Q: What is the target?

A: Guanylate kinase from a bilaterian animal, possibly just one domain of the protein. The site spans helices, strands and loops, mixing charged and hydrophobic side chains.

Q: The target sequence is: MVQKGPRPLVLCGPSGSGKSTLLKRLLKEFPDKFGFSVSHTTRAPRPGEKDGIHYHFTNKDDMLAAIEKGEFLETATFSGNMYGTSKKAVEHVRRTGRICVLDIEMEGVKQVKKTDLDPLLVFVMPPSIEELERRLRARNTEQEDALKKRLETAKREIEFGKF

The starting binder, a nanobody numbered sequentially along its chain, is: QVQLQESGGGLVQPGGSLRLSCAASGLLDRILSVGWFRQAPGKEREFVAMISVLIPRTDYADSVKGRFTISRDNGKNTVYLQMDSLKPEDTAVYYCAASDSQRPGLQRVSDYASWGQGTQVTVSS

Co-folded model of the target and the binder:
């Protein structure tokens, strides 16, 4: 099978797991080997923004149509605007010979696994759930209910990563 | 741990300008995005602007678009918020925050794990 470039890299793990540290070390050691896809958005471009550089700017109707055709790996909505990672944007990075790095949520990871992109999945784990809890509590920034929800989310992500 | 220290707040007249700074220290490798939020008395903390470290992405709340500019200085580990054409509605405590993600749409308080102590901005005649 002819491949158009290296497999994409999906970094997964709970908040606080150290995945950004790993990414930065990879970029420092191998500065020309990695790239990032340009996301789609339905928000209007601002002065100085260029299509294909800051975002692929589109509208909601076109984006919904593209989602229906299976052109997106993952999408999300924030403050009334849609955002997404398209298959074409990932392939563009791969065609330059670079490993496309994806920072996507667990639901997006499930969608990517269903595609023919054949990503390399790297789950960055804290040493234990107990250590993650200690790190989160040491931040001293959340009520107990919010912390419990974060820990339950992290448990599901860790279980998914063992999959 | 990531440590964040805001500076540059103060009292300014309507129409004036301020530049806020957010200096980062500690585990800098944990930072992929920096955001500015603000909280007026009696209100919830709201998104103002964000900037990504590894990609050329910035986002702004609609209420500040065209008046505020977020930027960063790679050599100083510092993110700036240039605030022009200030209005009384901009009066708030301004917080910088750091995220270990660079997903699009990092506009919610829950997207940011590390926070500074805040700096007061007061816009009054």
């Amino acid at each position: 099978m002819v491949q158009k470039g290296p497999r994409p890299l999906v970094l997964c793990g709970p908040s606080g797991s150290g995945k950004s540290t790993l990414l930065k070390r990879l970029l420092k050691e191998f500065p020309d080997k990695f790239g990032f896809s340009v996301s789609h958005t339905t928000r209007a471009p601002r002065p100085g923004e260029k299509d294909g550089i800051h975002y692929h700017f589109t509208n909601k109707d076109d984006m919904l149509a593209a989602i229906e055709k299976g052109e997106f790996l993952e999408t999300a909505t924030f403050s009334g605007n849609m955002y997404g990672t398209s298959k074409k944007a990932v392939e563009h990075v791969r065609r330059t010979g670079r490993i496309c790095v994806l920072d996507i949520e667990m639901e997006g990871v499930k969608q990517v696994k269903k595609t023919d992109l054949d990503p390399l999945l790297v789950f960055v784990m804290p040493p234990s759930i107990e250590e993650l809890e200690r790190r989160l509590r040491a931040r001293n920034t959340e009520q107990e209910d919010a912390l419990k929800k974060r820990l339950e989310t992290a448990k599901r992500e860790i279980e998914f990563g063992k999959f | 741990q990531v440590q964040l220290q805001e500076s540059g707040g103060g009292l300014v007249q309507p129409g004036g300008s301020l530049r806020l700074s957010c200096a980062a220290s500690g585990l800098l490798d944990r930072i992929l995005s920096v955001g500015w939020f603000r909280q007026a008395p009696g209100k919830e903390r709201e998104f103002v602007a964000m900037i990504s470290v590894l990609i050329p992405r910035t986002d702004y709340a609609d209420s500040v678009k065209g008046r505020f500019t977020i930027s960063r200085d790679n050599g100083k580990n510092t993110v700036y918020l240039q605030m022009d054409s200030l209005k009384p509605e901009d009066t708030a405590v301004y917080y910088c925050a750091a995220s270990d993600s660079q997903r699009p749409g990092l506009q919610r308080v829950s997207d940011y794990a590390s926070w500074g102590q805040g700096t007061q901005v007061t816009v009054s005649s």

How are the designs judged?

A: Structures and binding effects alike come from evaluating modelled interfaces, not from measurement. Each trial modifies the best design so far and is compared with it.

Q: The first trial changes Leu28 to His in CDR1, and Pro104 to Phe and Gly105 to Val in CDR3. What happens?

A: Leu28's backbone hydrogen-bonds to target Lys24, Pro104 rests on target Ser39 and Tyr83, and Gly105 grazes target Phe78 and Tyr83. Predicted binding is about the same, so the starting design stays. Phe104 and Val105 lie against target Tyr83, but His28 loses its bond and binder Asp29 leaves target Ser20 and Thr21. Gains and losses may cancel.

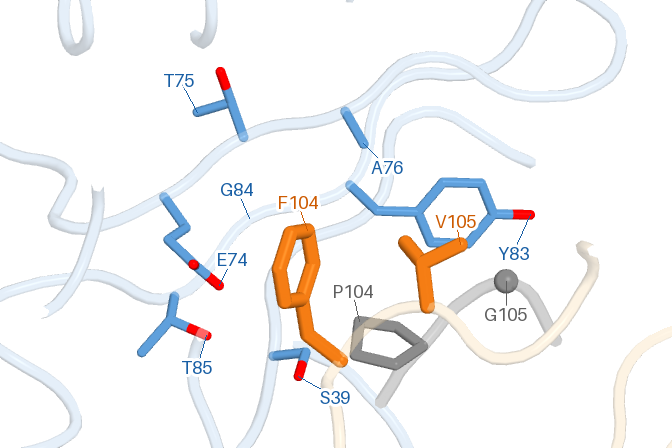
Pro104 to Phe and Gly105 to Val near target Ser39, Glu74 and Tyr83, with old side chains gray, new ones orange and target residues blue. These views use one predicted model apiece and draw its polar contacts as dashes; the description keeps to bonds found in a majority of the models.

Q: What about Ile31 to Pro and Leu32 to Thr in CDR1, with Ala113 to Val in CDR3?

A: Ile31's backbone bonds to target Lys24, Leu32 contacts target Ser20 and Lys24, and Ala113 brushes target Ser15 and Arg139. Predicted binding is far weaker, and all three are dropped. The model finds no reliable placement. Proline might distort CDR1, but no single substitution can be blamed.

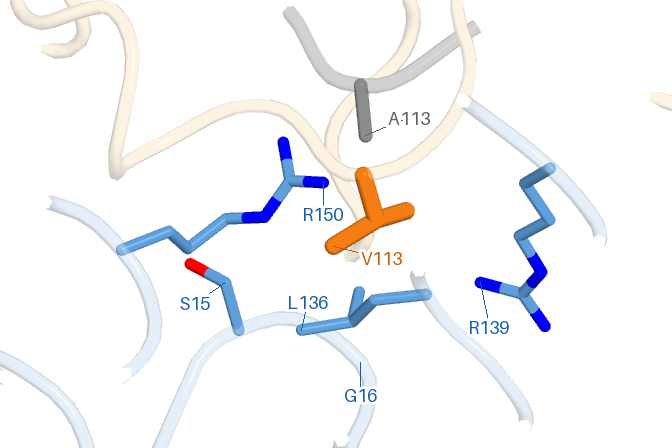
Ala113 to Val near target Ser15, Arg139 and Arg150.

Q: And Leu54 to Val in CDR2?

A: Leu54 sits against target Leu23, Leu27 and Phe36. The variant is less likely to bind, by the model, so leucine stays. Valine only skims Phe36 and is probably too short for this hydrophobic patch.

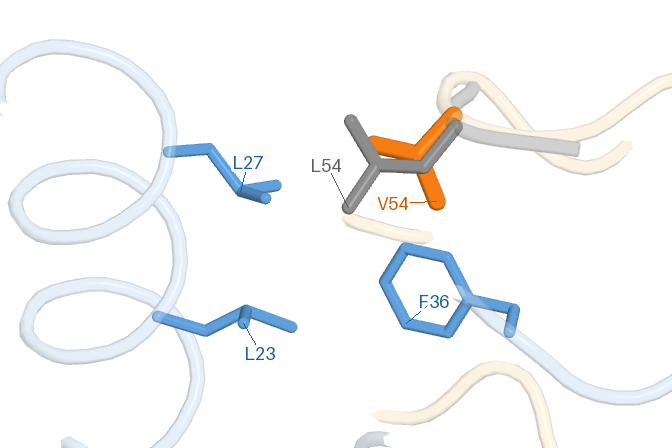
Leu54 to Val beside target Leu23, Leu27 and Phe36.

Q: How does Ser101 to Ile in CDR3 fare?

A: Ser101 hydrogen-bonds to target Asp103. Predicted binding weakens, and serine is kept. Isoleucine hardly reaches Asp103 and has no hydroxyl to offer its carboxylate, a loss that new bonds elsewhere apparently cannot repay.

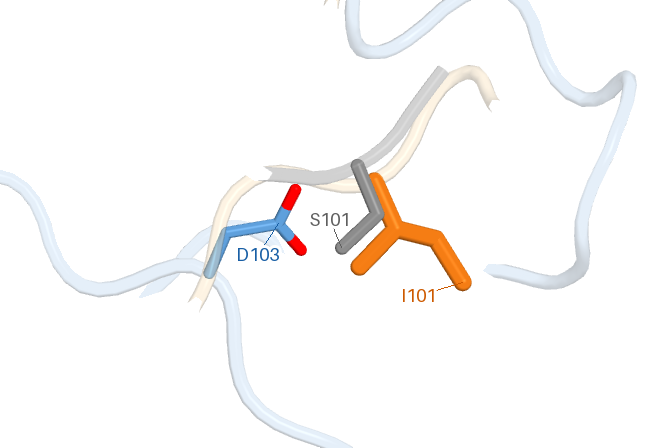
Ser101 to Ile beside target Asp103.

Q: What does Gln102 to Trp do, next door?

A: Gln102 touches target Phe36, and its backbone bonds to target Asp103. Predicted binding is stronger, making this the best design so far. Tryptophan keeps that bond, adds another to the backbone of target Val101, and nestles among target Leu11, Leu23, Phe36, Val101 and Leu102. Its large ring probably fills a hydrophobic pocket that glutamine underuses.

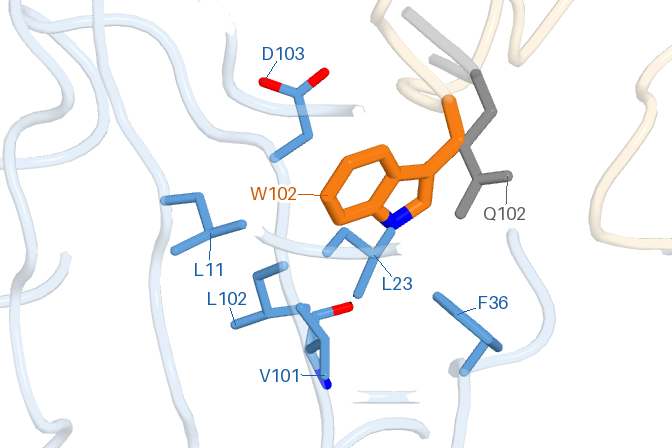
Gln102 to Trp among target Leu11, Leu23, Phe36 and Val101 to Asp103.

Q: With Trp102 in place, what of Arg57 to Phe in CDR2?

A: Arg57 hydrogen-bonds to target Ser39 and lies along target Tyr55. Binding is predicted to be weaker, so arginine remains. Phenylalanine still meets Tyr55 but cannot bond to Ser39, and binder Asp59 loses its hold on Tyr55. The polar tip seems to matter.

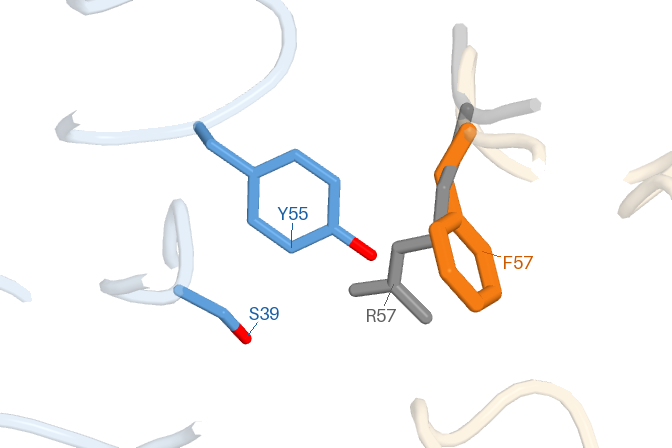
Arg57 to Phe beside target Ser39 and Tyr55.

Q: And its neighbour, Thr58 to Val?

A: Thr58 bonds to target Arg43 through its backbone. Predicted binding is essentially unchanged, and threonine stays. The similarly shaped valine makes the same bond, suggesting that the hydroxyl contributes little.

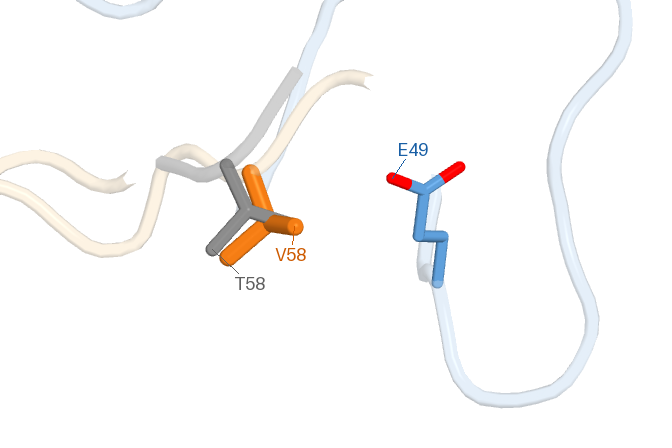
Thr58 to Val near target Glu49.

Q: What happens with Pro104 to Arg?

A: Pro104 now rests on target Ser39 and Gly84. By the model, the variant is less likely to bind, and it is discarded. Arginine forms a salt bridge with target Glu74 and bonds to the backbone of target Thr75, but leaves Ser39 and Gly84. These contacts do not readily explain the decline, especially as bulky Phe104 was tolerated in combination.

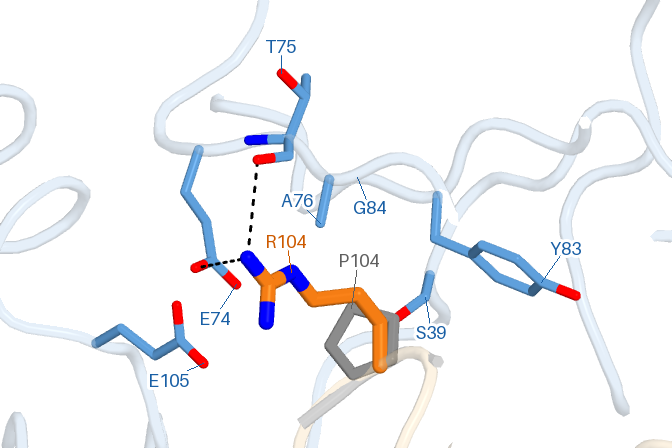
Pro104 to Arg near target Ser39, Glu74, Thr75 and Tyr83.

Q: Back in CDR1, what about Leu28 to Tyr?

A: Leu28 has just its backbone bond to target Lys24. Predicted binding holds level, so leucine is retained. Tyrosine makes little contact, while binder Asp29 moves its backbone bond from target Ser20 to Lys24. The side chain at 28 appears peripheral.

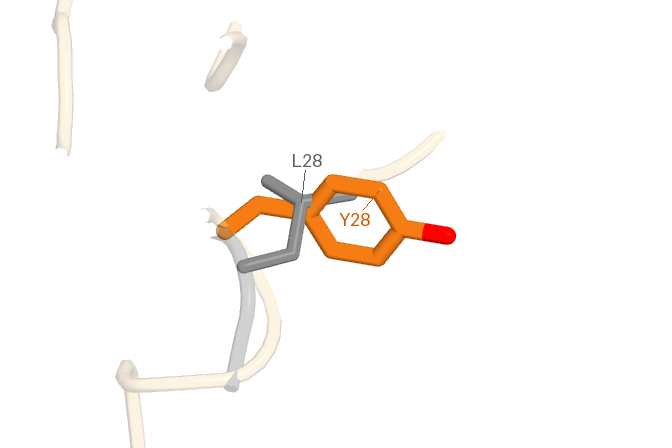
Leu28 to Tyr, with no target residue near enough to draw.

Q: What comes of combining Arg30 to Glu in CDR1 with Pro104 to Thr and Ala113 to Gln?

A: Arg30 bonds to target Thr21 but sits near the like-charged target Arg135. Pro104 contacts target Ser39 and Gly84, and Ala113's backbone bonds to target Arg139. The combination is more likely to bind, by the model, and becomes the best design so far. Glu30 forms a salt bridge with Arg139, Thr104 hydrogen-bonds to target Ser39 and Thr85, and Gln113 bonds to target Ser15. Replacing repulsion with attraction and adding polar partners could both help, but the credit cannot be divided.

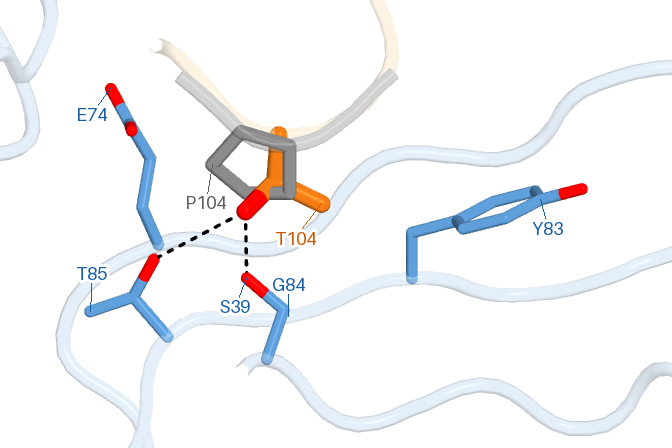
Pro104 to Thr near target Ser39, Tyr83, Gly84 and Thr85.

Q: Building on that, how does Asp100 to Ser in CDR3 do?

A: Asp100 touches target Ser15 and bonds to the backbone of target Gly16. The model sees no real change in binding, and aspartate stays. Serine gives up both contacts and only grazes target Ser20 and Asp103, so those contacts seem dispensable.

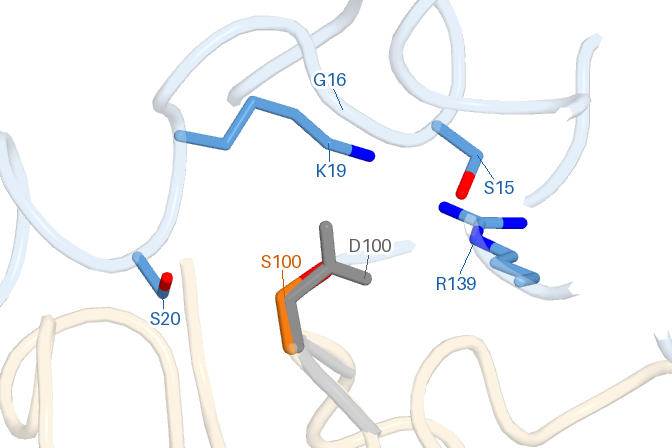
Asp100 to Ser near target Ser15, Gly16 and Ser20.

Q: What about Arg57 to Met?

A: Arg57 still bonds to target Ser39 and leans on target Tyr55. Weaker predicted binding rules methionine out. Like phenylalanine, it keeps Tyr55 and loses the Ser39 bond, suggesting that hydrophobic contact alone is insufficient, whether flexible or aromatic.

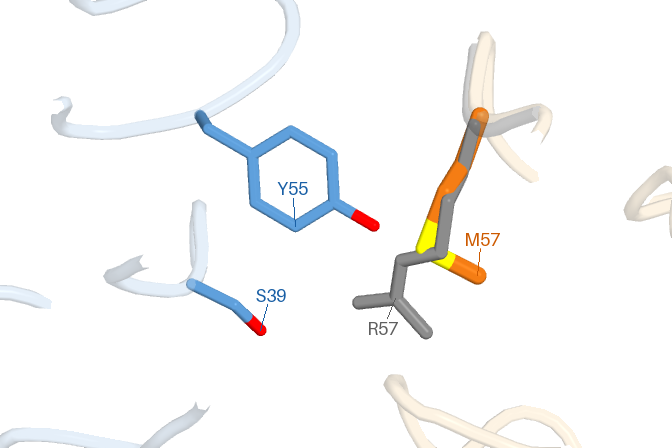
Arg57 to Met beside target Ser39 and Tyr55.

Q: And Gln107 to Phe in CDR3?

A: Gln107 lies against target Phe78 and hydrogen-bonds to target Tyr83. Predicted binding strengthens, and this is now the best design so far. Phenylalanine contacts both rings, and binder framework residue Phe47 also meets Phe78. This aromatic cluster likely outweighs the lost hydrogen bond.

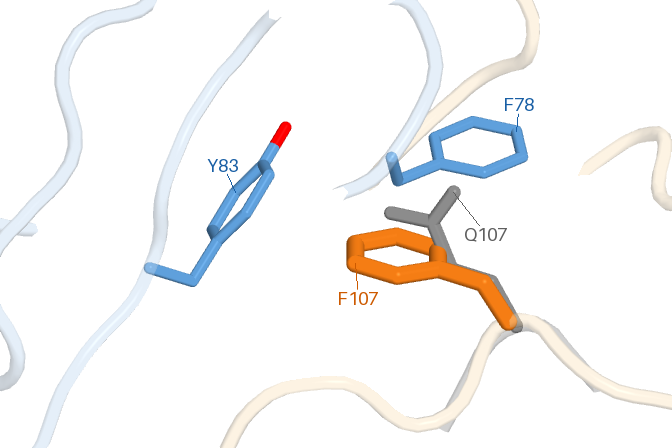
Gln107 to Phe beside target Phe78 and Tyr83.

Q: What follows from Arg108 to Lys, the adjacent position?

A: Arg108 forms a salt bridge with target Glu105. Predicted binding is much as before, so arginine is kept. Lysine finds no lasting partner, while binder Asp100 gains a salt bridge with target Arg139. Either that compensates or the original bridge matters little.

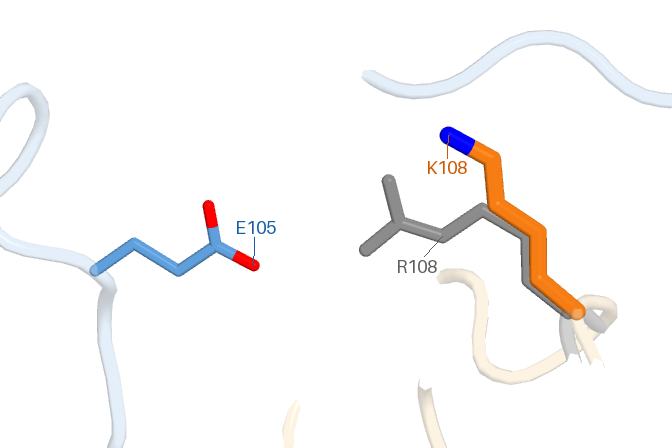
Arg108 to Lys near target Glu105.

Q: How about Leu28 to Trp, with Phe107 to Leu and Ser114 to Tyr in CDR3?

A: Leu28's backbone bonds to target Lys24, Phe107 contacts target Phe78 and Tyr83, and Ser114 scarcely meets target Arg139. This design is far less likely to bind, by the model, and is set aside. Trp28 and Leu107 keep the same partners and Tyr114 bonds to Arg139, but binder Asp29 loses target Ser20, Thr21 and Lys24. A shifted CDR1 or the missing ring at 107 may contribute, though the contacts do not clearly account for so large a drop.

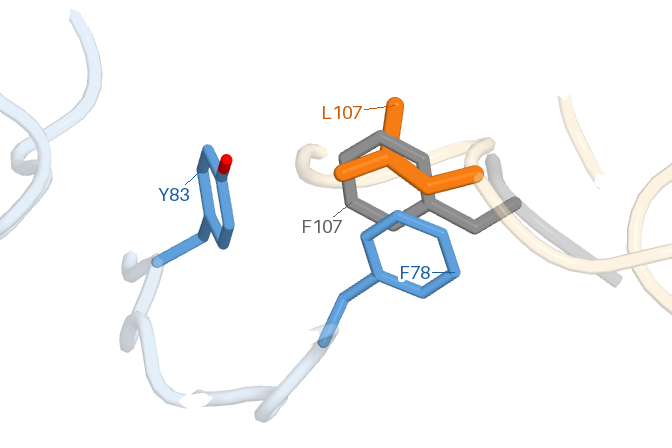
Phe107 to Leu beside target Phe78 and Tyr83.

Q: Which design is best overall?

A: The one carrying Arg30 to Glu, Gln102 to Trp, Pro104 to Thr, Gln107 to Phe and Ala113 to Gln. Its predicted binding is far stronger than the start's, and its interface is modelled with confidence. Its sequence is: QVQLQESGGGLVQPGGSLRLSCAASGLLDEILSVGWFRQAPGKEREFVAMISVLIPRTDYADSVKGRFTISRDNGKNTVYLQMDSLKPEDTAVYYCAASDSWRTGLFRVSDYQSWGQGTQVTVSS

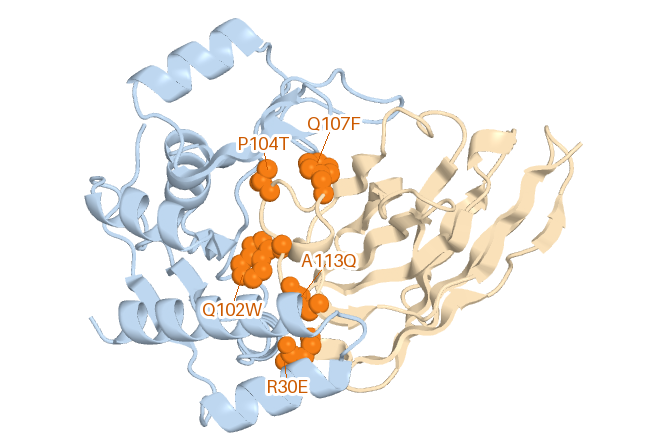
The final complex, with the target pale blue, the binder pale orange and side chains that differ from the start as orange spheres.

Q: What does this target want from a binder?

A: The predictions favor aromatic side chains at two CDR3 positions: tryptophan at 102, in the pocket around target Leu11, Leu23 and Phe36, and phenylalanine at 107, against target Phe78 and Tyr83. They also favor leucine's reach at 54, and hydrogen-bonding side chains at 57 and 101 for target Ser39 and Asp103. Binder Glu30, Thr104 and Gln113 suit their charged and polar neighbours, though they are supported only as a group. Binder positions 58, 100 and 108 tolerate modest substitutions, and 28 accepts tyrosine.

The predictions argue against shortening binder residue 54, making 57 or 101 hydrophobic, and putting arginine at 104. They also disfavor Pro31 with Thr32 and Val113, and Trp28 with Leu107 and Tyr114, both combinations that may unsettle CDR1 on the target helix around Ser20 and Lys24.